# Minibinder design against a winged helix-turn-helix protein

The target was a winged helix-turn-helix domain-containing protein from Bacillota.

Target sequence: MKYKDISLNPDTHEVLQREQVLDLTTKEYELLKYLLSNQKMILTREQILNHVWGKDYFGDVRTVDTHIRRLRKKLGESYIQTKIGTGYIMGDINE

Starting binder sequence: SEEEQKRALIALLDILIGLAEAGKVEKLANEFENFMPAIALPVKKIIKEEAKEAVRVHNDVLSADTEEEQKKHREELIKVFEKIKKKLQ

Predicted starting complex, target first:
């Protein structure tokens, strides 16, 4: 799975940026994988929460925001866009 | 059994407390996120409100901008974990 200089191997769980290993927590990996699988699609916070954490998780959509911030800190700011009031997208529709 | 599930949860909470005390935020996050979805339904009912509080405070730890702020929230998180342990005993 690829987007710009990011590659994710779902068989090995290895994530590379510019061919260097990224160290992600389990949930950061699953979040990135979900975004990569749905490029150019706006994913709502609820969709992300339910897919990555599950329906019975004690958290709310703020958990998603926290993990997006952490993922941006590790990847850089240009990979994941916030669509205010709607959710998050990987890949600009206008690219 | 429910009692085995409570003992397993108490053991995991002790691990999380140790990680929070040591300031090992990345390991804490990984263990916390694996632990919380695995709590069995009968135990979830007992600790529902405390588990919600733990998630909120854990998010505060992860969002902290300074070491001082992070330490404050790690201490708060430890208190919530101790509260959960008390409820399970």
């Amino acid at each position: 799975m690829k987007y710009k200089d990011i590659s994710l191997n779902p068989d090995t769980h290895e994530v590379l940026q510019r061919e260097q290993v990224l160290d992600l927590t389990t949930k950061e990996y699953e979040l990135l994988k979900y975004l990569l699988s749905n490029q150019k699609m706006i994913l709502t916070r609820e969709q992300i929460l339910n897919h990555v954490w599950g329906k019975d998780y004690f958290g709310d959509v703020r958990t998603v925001d926290t993990h997006i911030r952490r993922l941006r800190k590790k990847l850089g700011e240009s990979y994941i866009q916030t669509k205010i009031g709607t959710g998050y997208i990987m890949g600009d529709i206008n690219e | 059994s429910e009692e085995e599930q409570k003992r397993a949860l108490i053991a995991l909470l002790d691990i999380l407390i140790g990680l929070a005390e040591a300031g090992k935020v990345e390991k804490l996050a990984n263990e916390f996120e694996n632990f919380m979805p695995a709590i069995a339904l009968p135990v979830k009912k007992i600790i529902k409100e405390e588990a919600k509080e733990a998630v909120r405070v854990h998010n505060d730890v992860l969002s902290a901008d300074t070491e001082e702020e992070q330490k404050k929230h790690r201490e708060e998180l430890i208190k919530v974990f101790e509260k959960i342990k008390k409820k399970l005993q």

All structures and changes in binding described here were predicted by computation, and none was measured.

## The target's T26 and T66 helices

Round 1 made N59->L in helix 3 of the binder, and predicted affinity rose. The asparagine had hydrogen-bonded to target T63 and rested against T66. Leucine gave up the hydrogen bond but lay across target R62, T63 and T66. Threonine methyl groups and the stem of an arginine offer nonpolar surface, and covering it probably outweighed the lost bond. Although binder V55 lost touch with target F58 and G59, this design became the running best.

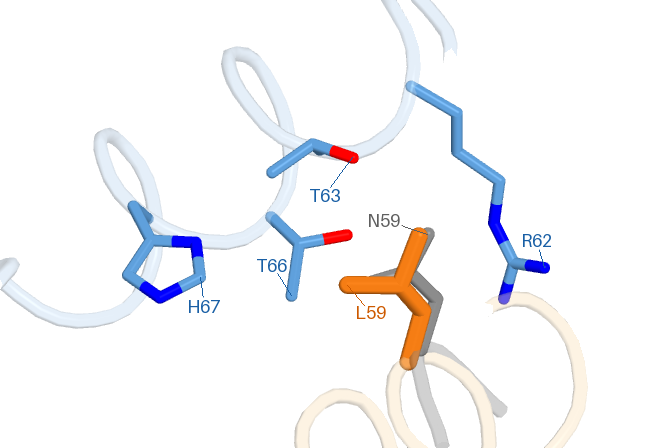
N59->L beside target R62, T63, T66 and H67, with the old side chain gray, the new one orange and target residues blue. Dashes in these pictures mark polar contacts in a single prediction; some don't hold up in repeat predictions, and the text doesn't count them.

With E26->D + A51->M in round 2, the modelled interface improved greatly, and both mutations were carried forward. In binder helix 2, the shorter acid kept the salt bridges to target R70 and K74, remained near the like charge of E28, and added contact with T25. In binder helix 3, methionine met target F58 as alanine had, with more side chain to lay against the ring. Binder V55 lost contact with target Y57. A closer fit at either mutated position could explain the gain.

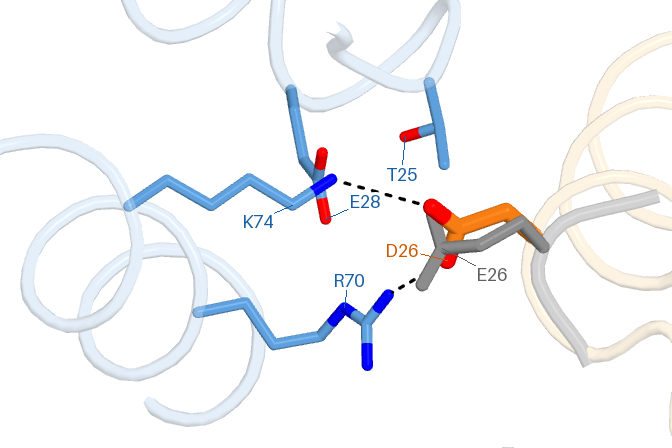
E26->D with target T25, E28, R70 and K74.

Round 3 tried L59->A + A64->K, and predicted affinity fell far below that of the running best. Alanine only grazed target T66, where leucine had spanned R62, T63 and T66. Binder loop residue A64 had brushed target K73, and lysine there found no lasting partner. Lost packing at position 59 seemed the likelier cause, though a new positive charge near a target lysine may have contributed.

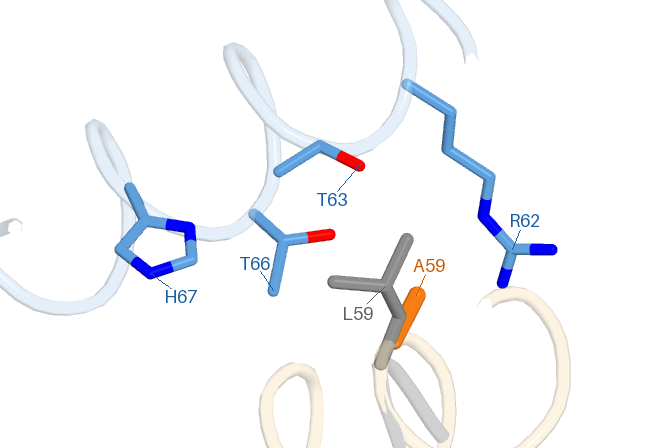
L59->A with target R62, T63, T66 and H67.

In round 4, E33->D + K52->F + L62->E made the modelled interface deteriorate sharply. Binder D33 retained contact with target K27 and H67, and binder F52 lay against target F58 as the lysine had. Binder L62 had packed against target T66 and R70; glutamate stayed on T66 and added hydrogen bonds to T66 and R69. Both new acids formed salt bridges with target R70, while binder D26 lost its own, along with its contact with target T25. The acids may have competed for one arginine, and burying a charge in place of leucine is usually costly.

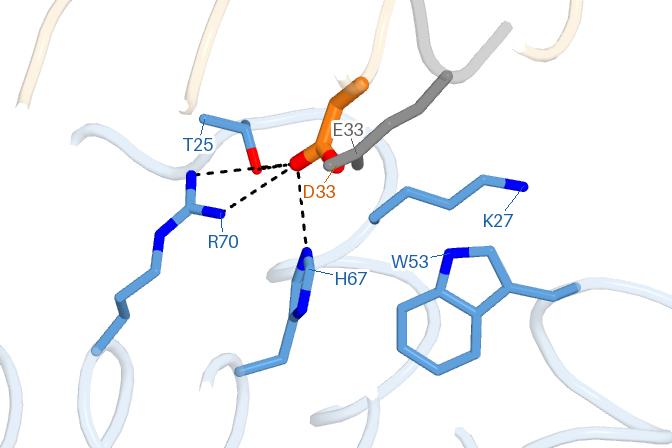
E33->D with target T25, K27, W53, H67 and R70.

## The target's Y57–F58 loop and the polar contacts

Predicted affinity was lower after M36->A, the only mutation in round 5. From binder helix 2, methionine had reached both Y57 and F58 in a target loop, whereas alanine reached only F58. Binder N34 also lost its hydrogen bond and packing with target T26. Leaving the tyrosine less covered was a plausible cost in this design.

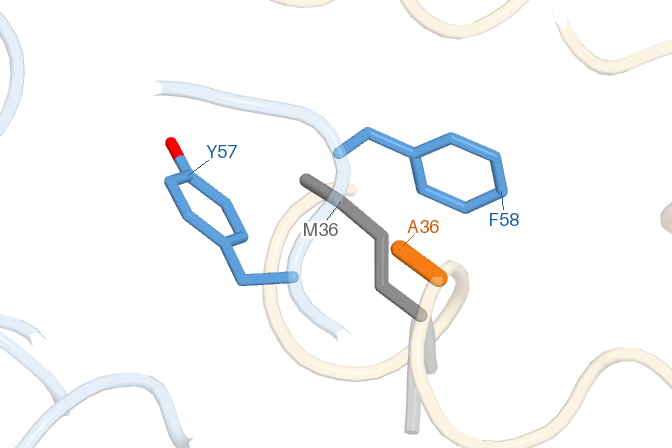
M36->A with target Y57 and F58.

Round 6 combined N30->L + R56->E + D60->K, and predicted affinity fell steeply. Binder N30 had touched target T25 and hydrogen-bonded to both the backbone and side chain of T26. Leucine, whose side chain cannot make such bonds, hardly reached T26. In binder helix 3, E56 turned a marginal contact with target R62 into a salt bridge, but K60 lost the one that aspartate had made. Hydrogen bonds from binder E33 to target H67 and binder N34 to target T26 also disappeared, suggesting that the polar contacts of helix 2 mattered.

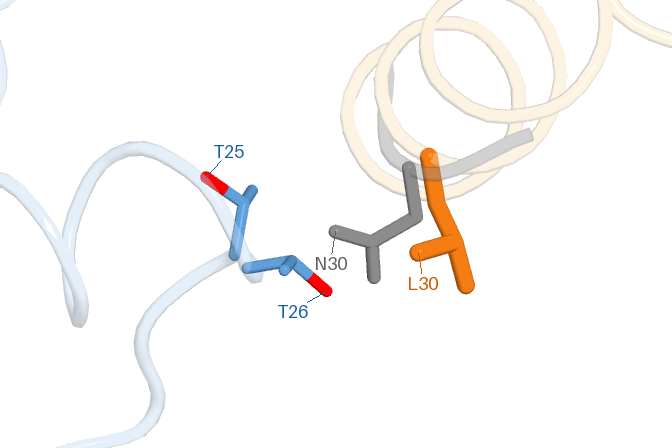
N30->L with target T25 and T26.

D26->L + K52->V, in round 7, left predicted affinity much lower. Leucine still lay against target T25 but could not form the salt bridges to R70 and K74. Valine preserved the lysine's contact with target F58. Binder E33 and N34 again lost their hydrogen bonds to the target. Removing the acid beside two positive side chains was the most apparent cost, although the two mutations were not tested separately.

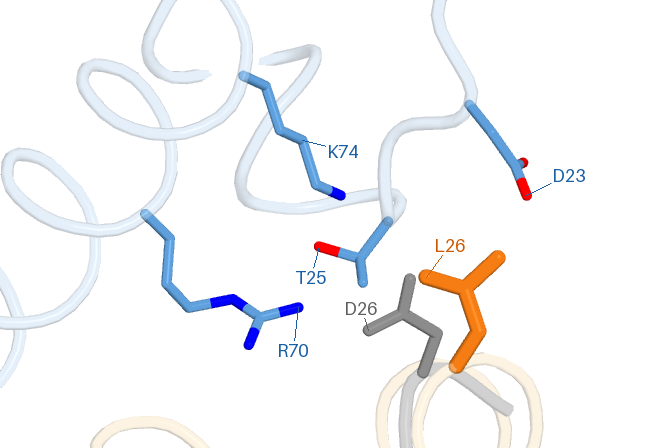
D26->L with target D23, T25, R70 and K74.

Round 8 introduced D26->E + E33->K + R56->V, and the modelled interface deteriorated severely. The binder could not be placed reliably, so its new contacts were unknown. Glutamate at position 26 had been accommodated in the starting design, and binder R56 had only skimmed target R62. That cast suspicion on binder K33, which put a positive charge where an acid had met target K27 and H67.

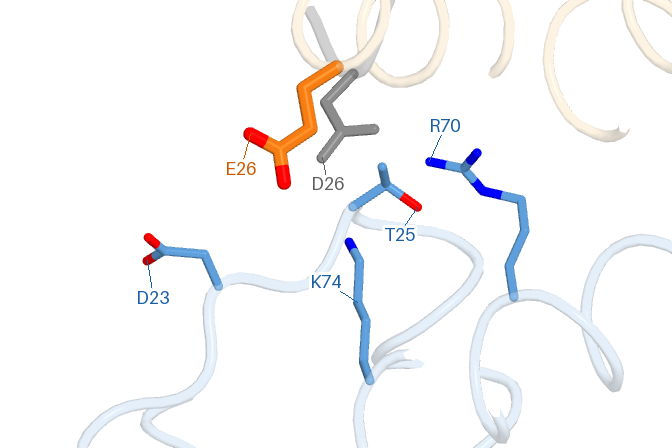
D26->E with target D23, T25, R70 and K74, the variant laid onto the earlier design's pose.

Predicted affinity fell in round 9 with K52->W + D65->Q. Tryptophan extended the lysine's contact with target F58 to G59, and binder V55 regained contact with F58. In a binder loop, however, neutral glutamine lost the salt bridge that D65 had made to target R69. The extra packing may have been too little to repay that loss, or the bulky ring may have carried a cost of its own.

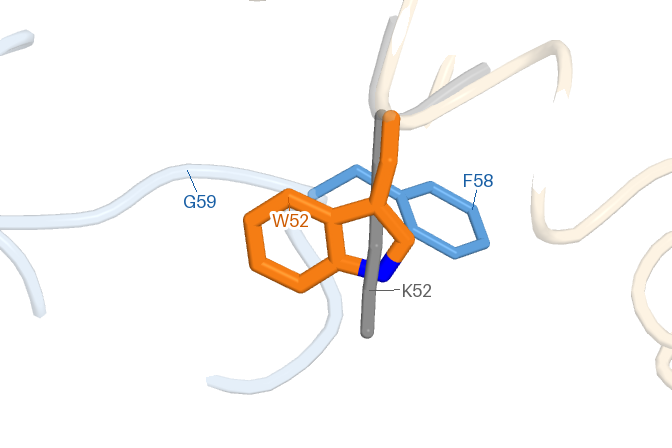
K52->W with target F58 and G59.

## Binder helices 1 and 2 and the adjoining loop

Round 10 made I15->V in binder helix 1, and predicted affinity stayed about the same. Neither side chain had a persistent contact with the target, so trimming one carbon there apparently mattered little. The design from round 2 remained the running best.

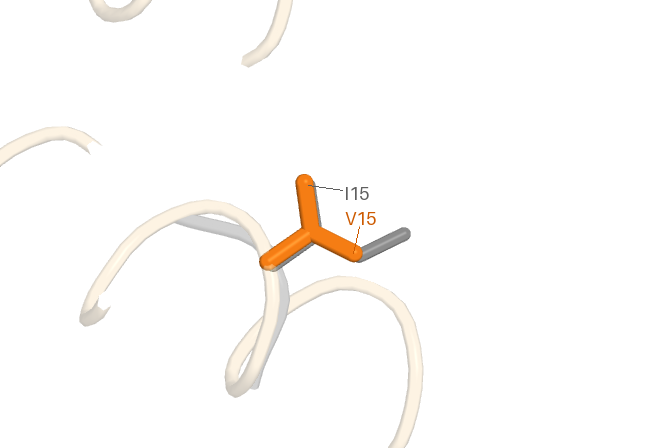
I15->V, with no target residue close enough to be drawn.

Round 11 brought M36->A + P37->G + L41->E, and the modelled interface improved. As in round 5, alanine kept target F58 and let go of Y57. This time binder E33 packed against and hydrogen-bonded to target Y57, leaving H67, and binder K48 came onto target F58. Binder N34 lost its hold on target T26.

Binder positions 37 and 41 had no stable target contact before or after. Yet M36->A alone had lowered predicted affinity, so one or both of its companions made the difference. Removing a rigid proline may have let helix 2 settle differently, with E33 covering the tyrosine in place of methionine. All three mutations entered the running best.

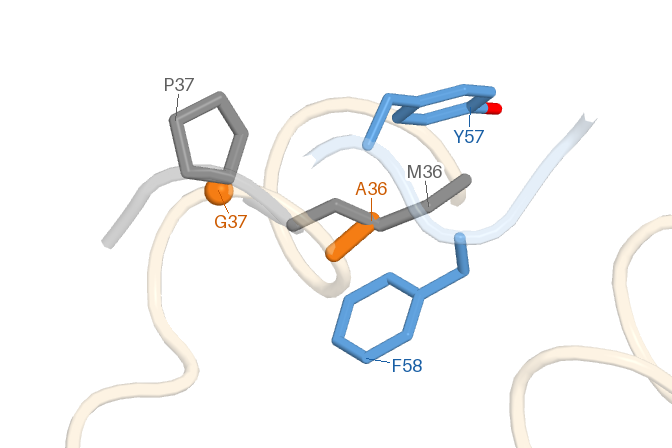
M36->A + P37->G with target Y57 and F58.

After N30->S + F32->L + E33->A in round 12, predicted affinity was lower. Serine preserved the hydrogen bonds to target T26 but not the packing on T25, and leucine lost the phenylalanine's faint contact with target Y57. Binder E33 had hydrogen-bonded to target W53 and Y57 and lain against K27 and Y57; alanine kept only K27. Binder V55 slipped off target F58 and G59. New contacts from binder K44 to the target D56 backbone and binder K52 to target F58 apparently did not compensate.

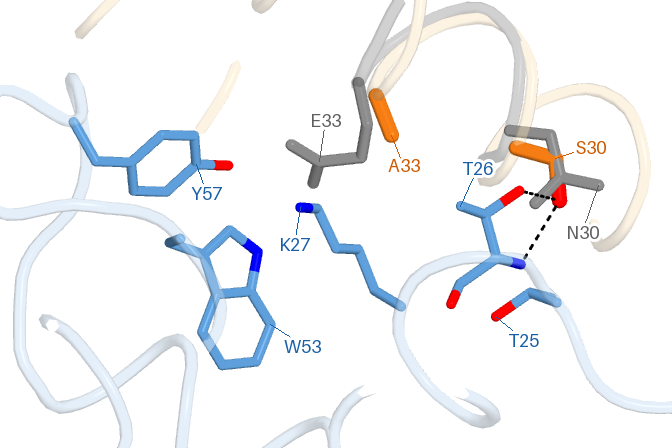
N30->S + E33->A with target T25, T26, K27, W53 and Y57.

## Binder helix 3 and the surface around target R70

Round 13 paired V55->P + L62->I, and predicted affinity fell a long way. In the running best, binder V55 rested on target Y57, F58 and G59, while binder L62 covered target T66 and R70 and made a backbone hydrogen bond with R70. The variant gave no trustworthy binding arrangement to compare. Proline lacks the backbone hydrogen that a helix needs, so disruption of helix 3 was a reasonable guess.

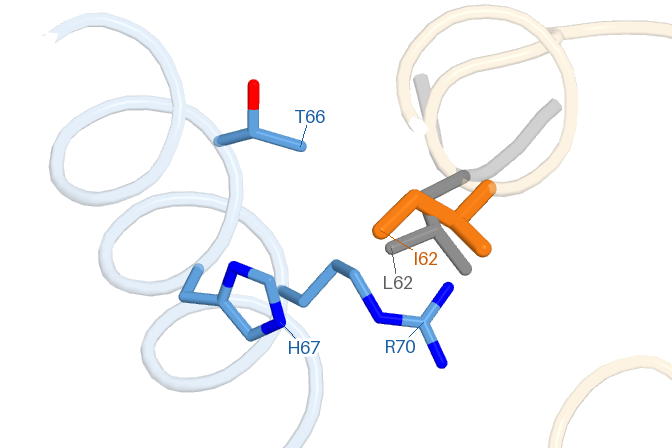
L62->I with target T66, H67 and R70.

The modelled interface deteriorated greatly with A36->E + L62->F in round 14. Glutamate traded the alanine's packing on target F58 for a hydrogen bond to Y57. Phenylalanine, though larger than leucine, only grazed target T66 and R69 and lost the contacts with R70. Binder D26 came away from target T25, to which binder E33 gained a hydrogen bond. The rigid ring may have fitted poorly, and a charge beside the target's aromatic loop may have added to the cost.

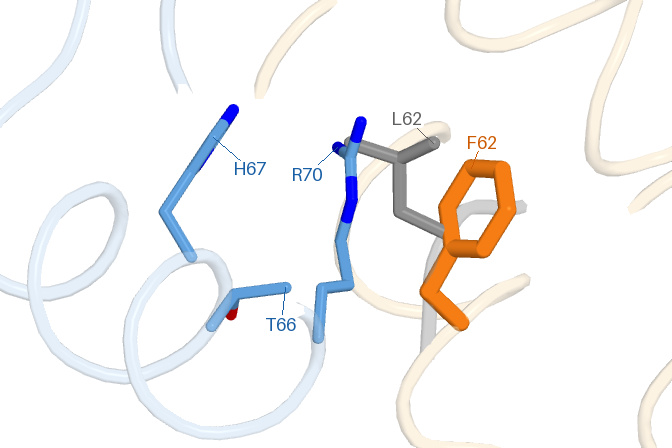
L62->F with target T66, H67 and R70.

Round 15 tested E33->R + L59->S + L62->A, and predicted affinity was far lower. No dependable model of the complex emerged, leaving only the old contacts to reason from. Two small side chains replaced the leucines that had covered target R62, T63, T66 and R70, and arginine reversed the charge next to target K27. Both binder helices at the interface probably lost support at once.

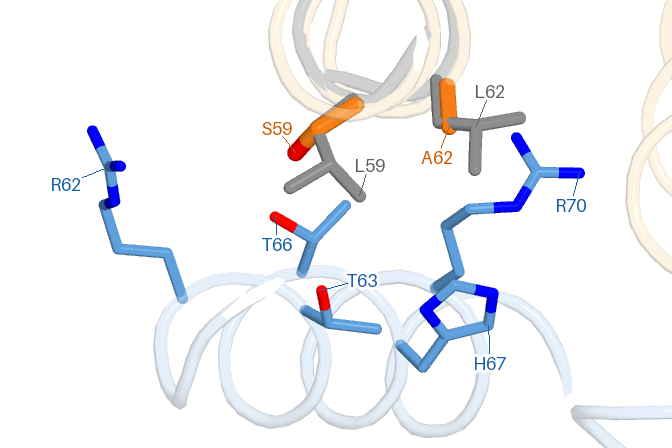
L59->S + L62->A with target R62, T63, T66, H67 and R70, the variant laid onto the earlier design's pose.

In round 16, D26->E + L62->I lowered predicted affinity. Glutamate held the salt bridges to target R70 and K74 and was clear of D23, but lost the packing on T25. Isoleucine still met target T66 and R70, without the backbone hydrogen bond. Binder E33 and A36 lost packing on target Y57 and F58 respectively, while binder K44 gained a hydrogen bond to the target D56 backbone. Both mutations conserved side-chain chemistry, which suggested that length or branching mattered at one or both sites.

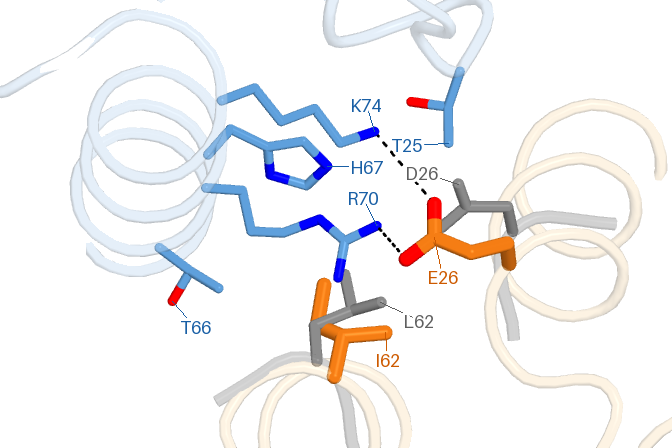
D26->E + L62->I with target T25, T66, H67, R70 and K74.

## Binder helix 2 and the rim of target F58

Predicted affinity fell sharply in round 17, which made A29->L + K44->N. Leucine packed against target T25, which alanine had scarcely reached, but asparagine kept only a trace of the lysine's contact with target F58. Binder A36 and K48 also left that ring, and binder L62 lost its backbone hydrogen bond with target R70. The long nonpolar stem of lysine may have helped enclose F58, or the larger residue at position 29 may have shifted the binder.

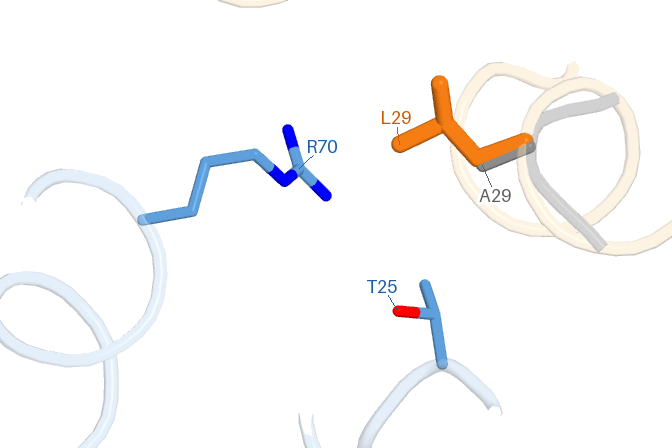
A29->L with target T25 and R70.

Round 18 made E31->Q, with predicted affinity essentially unchanged. Although this position lay in binder helix 2 next to N30, neither the acid nor the amide engaged the target consistently. The mutation was not kept.

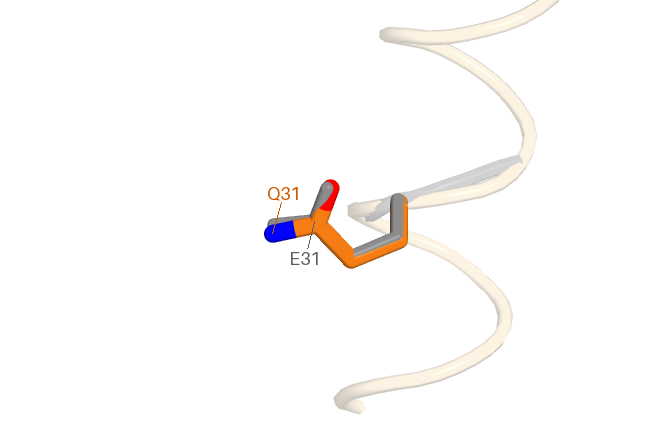
E31->Q, with no target residue near enough to be shown.

## The whole interface

The best design overall came from round 11. It carried E26->D + M36->A + P37->G + L41->E + A51->M + N59->L, its interface was modelled with confidence, and its predicted affinity was far higher than that of the starting binder.

Final binder sequence: SEEEQKRALIALLDILIGLAEAGKVDKLANEFENFAGAIAEPVKKIIKEEMKEAVRVHLDVLSADTEEEQKKHREELIKVFEKIKKKLQ

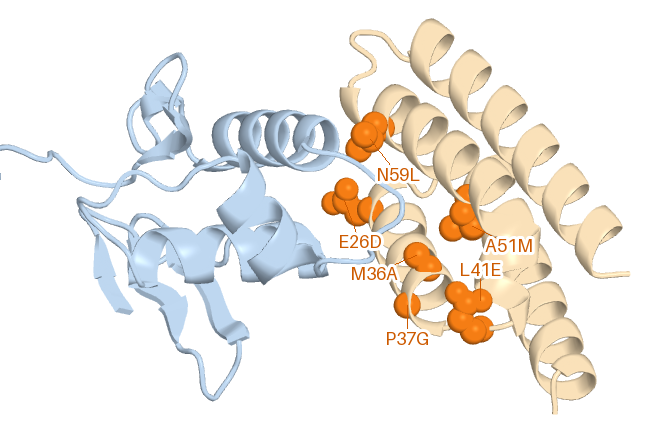
The final complex, with the target pale blue, the binder pale orange and side chains that differ from the start as orange spheres.

The predictions favored nonpolar cover on two parts of this target. Along the helix bearing target R62, T63, T66 and R70, they favored leucine at binder positions 59 and 62, with the clearest evidence at 59, where it was tested alone. Target F58 was enclosed by binder A36, I39, M51 and V55 together with K44 and K48, which pointed to aliphatic side chains and long lysine stems. Alanine at 36 was favored only alongside G37 and E41.

Binder helix 2 supplied the main polar contacts. There the predictions favored a short acid at 26 for target R70 and K74, asparagine at 30 for hydrogen bonds to target T26, and glutamate at 33 for target K27, W53 and Y57.

They disfavored designs that removed the acid at binder position 26, put leucine at 30 or a positive charge at 33, shrank or replaced the leucines at 59 and 62, put proline into helix 3, or loosened the enclosure of target F58. These warnings came mostly from combined mutations, so they apply more firmly to the combinations than to any single residue.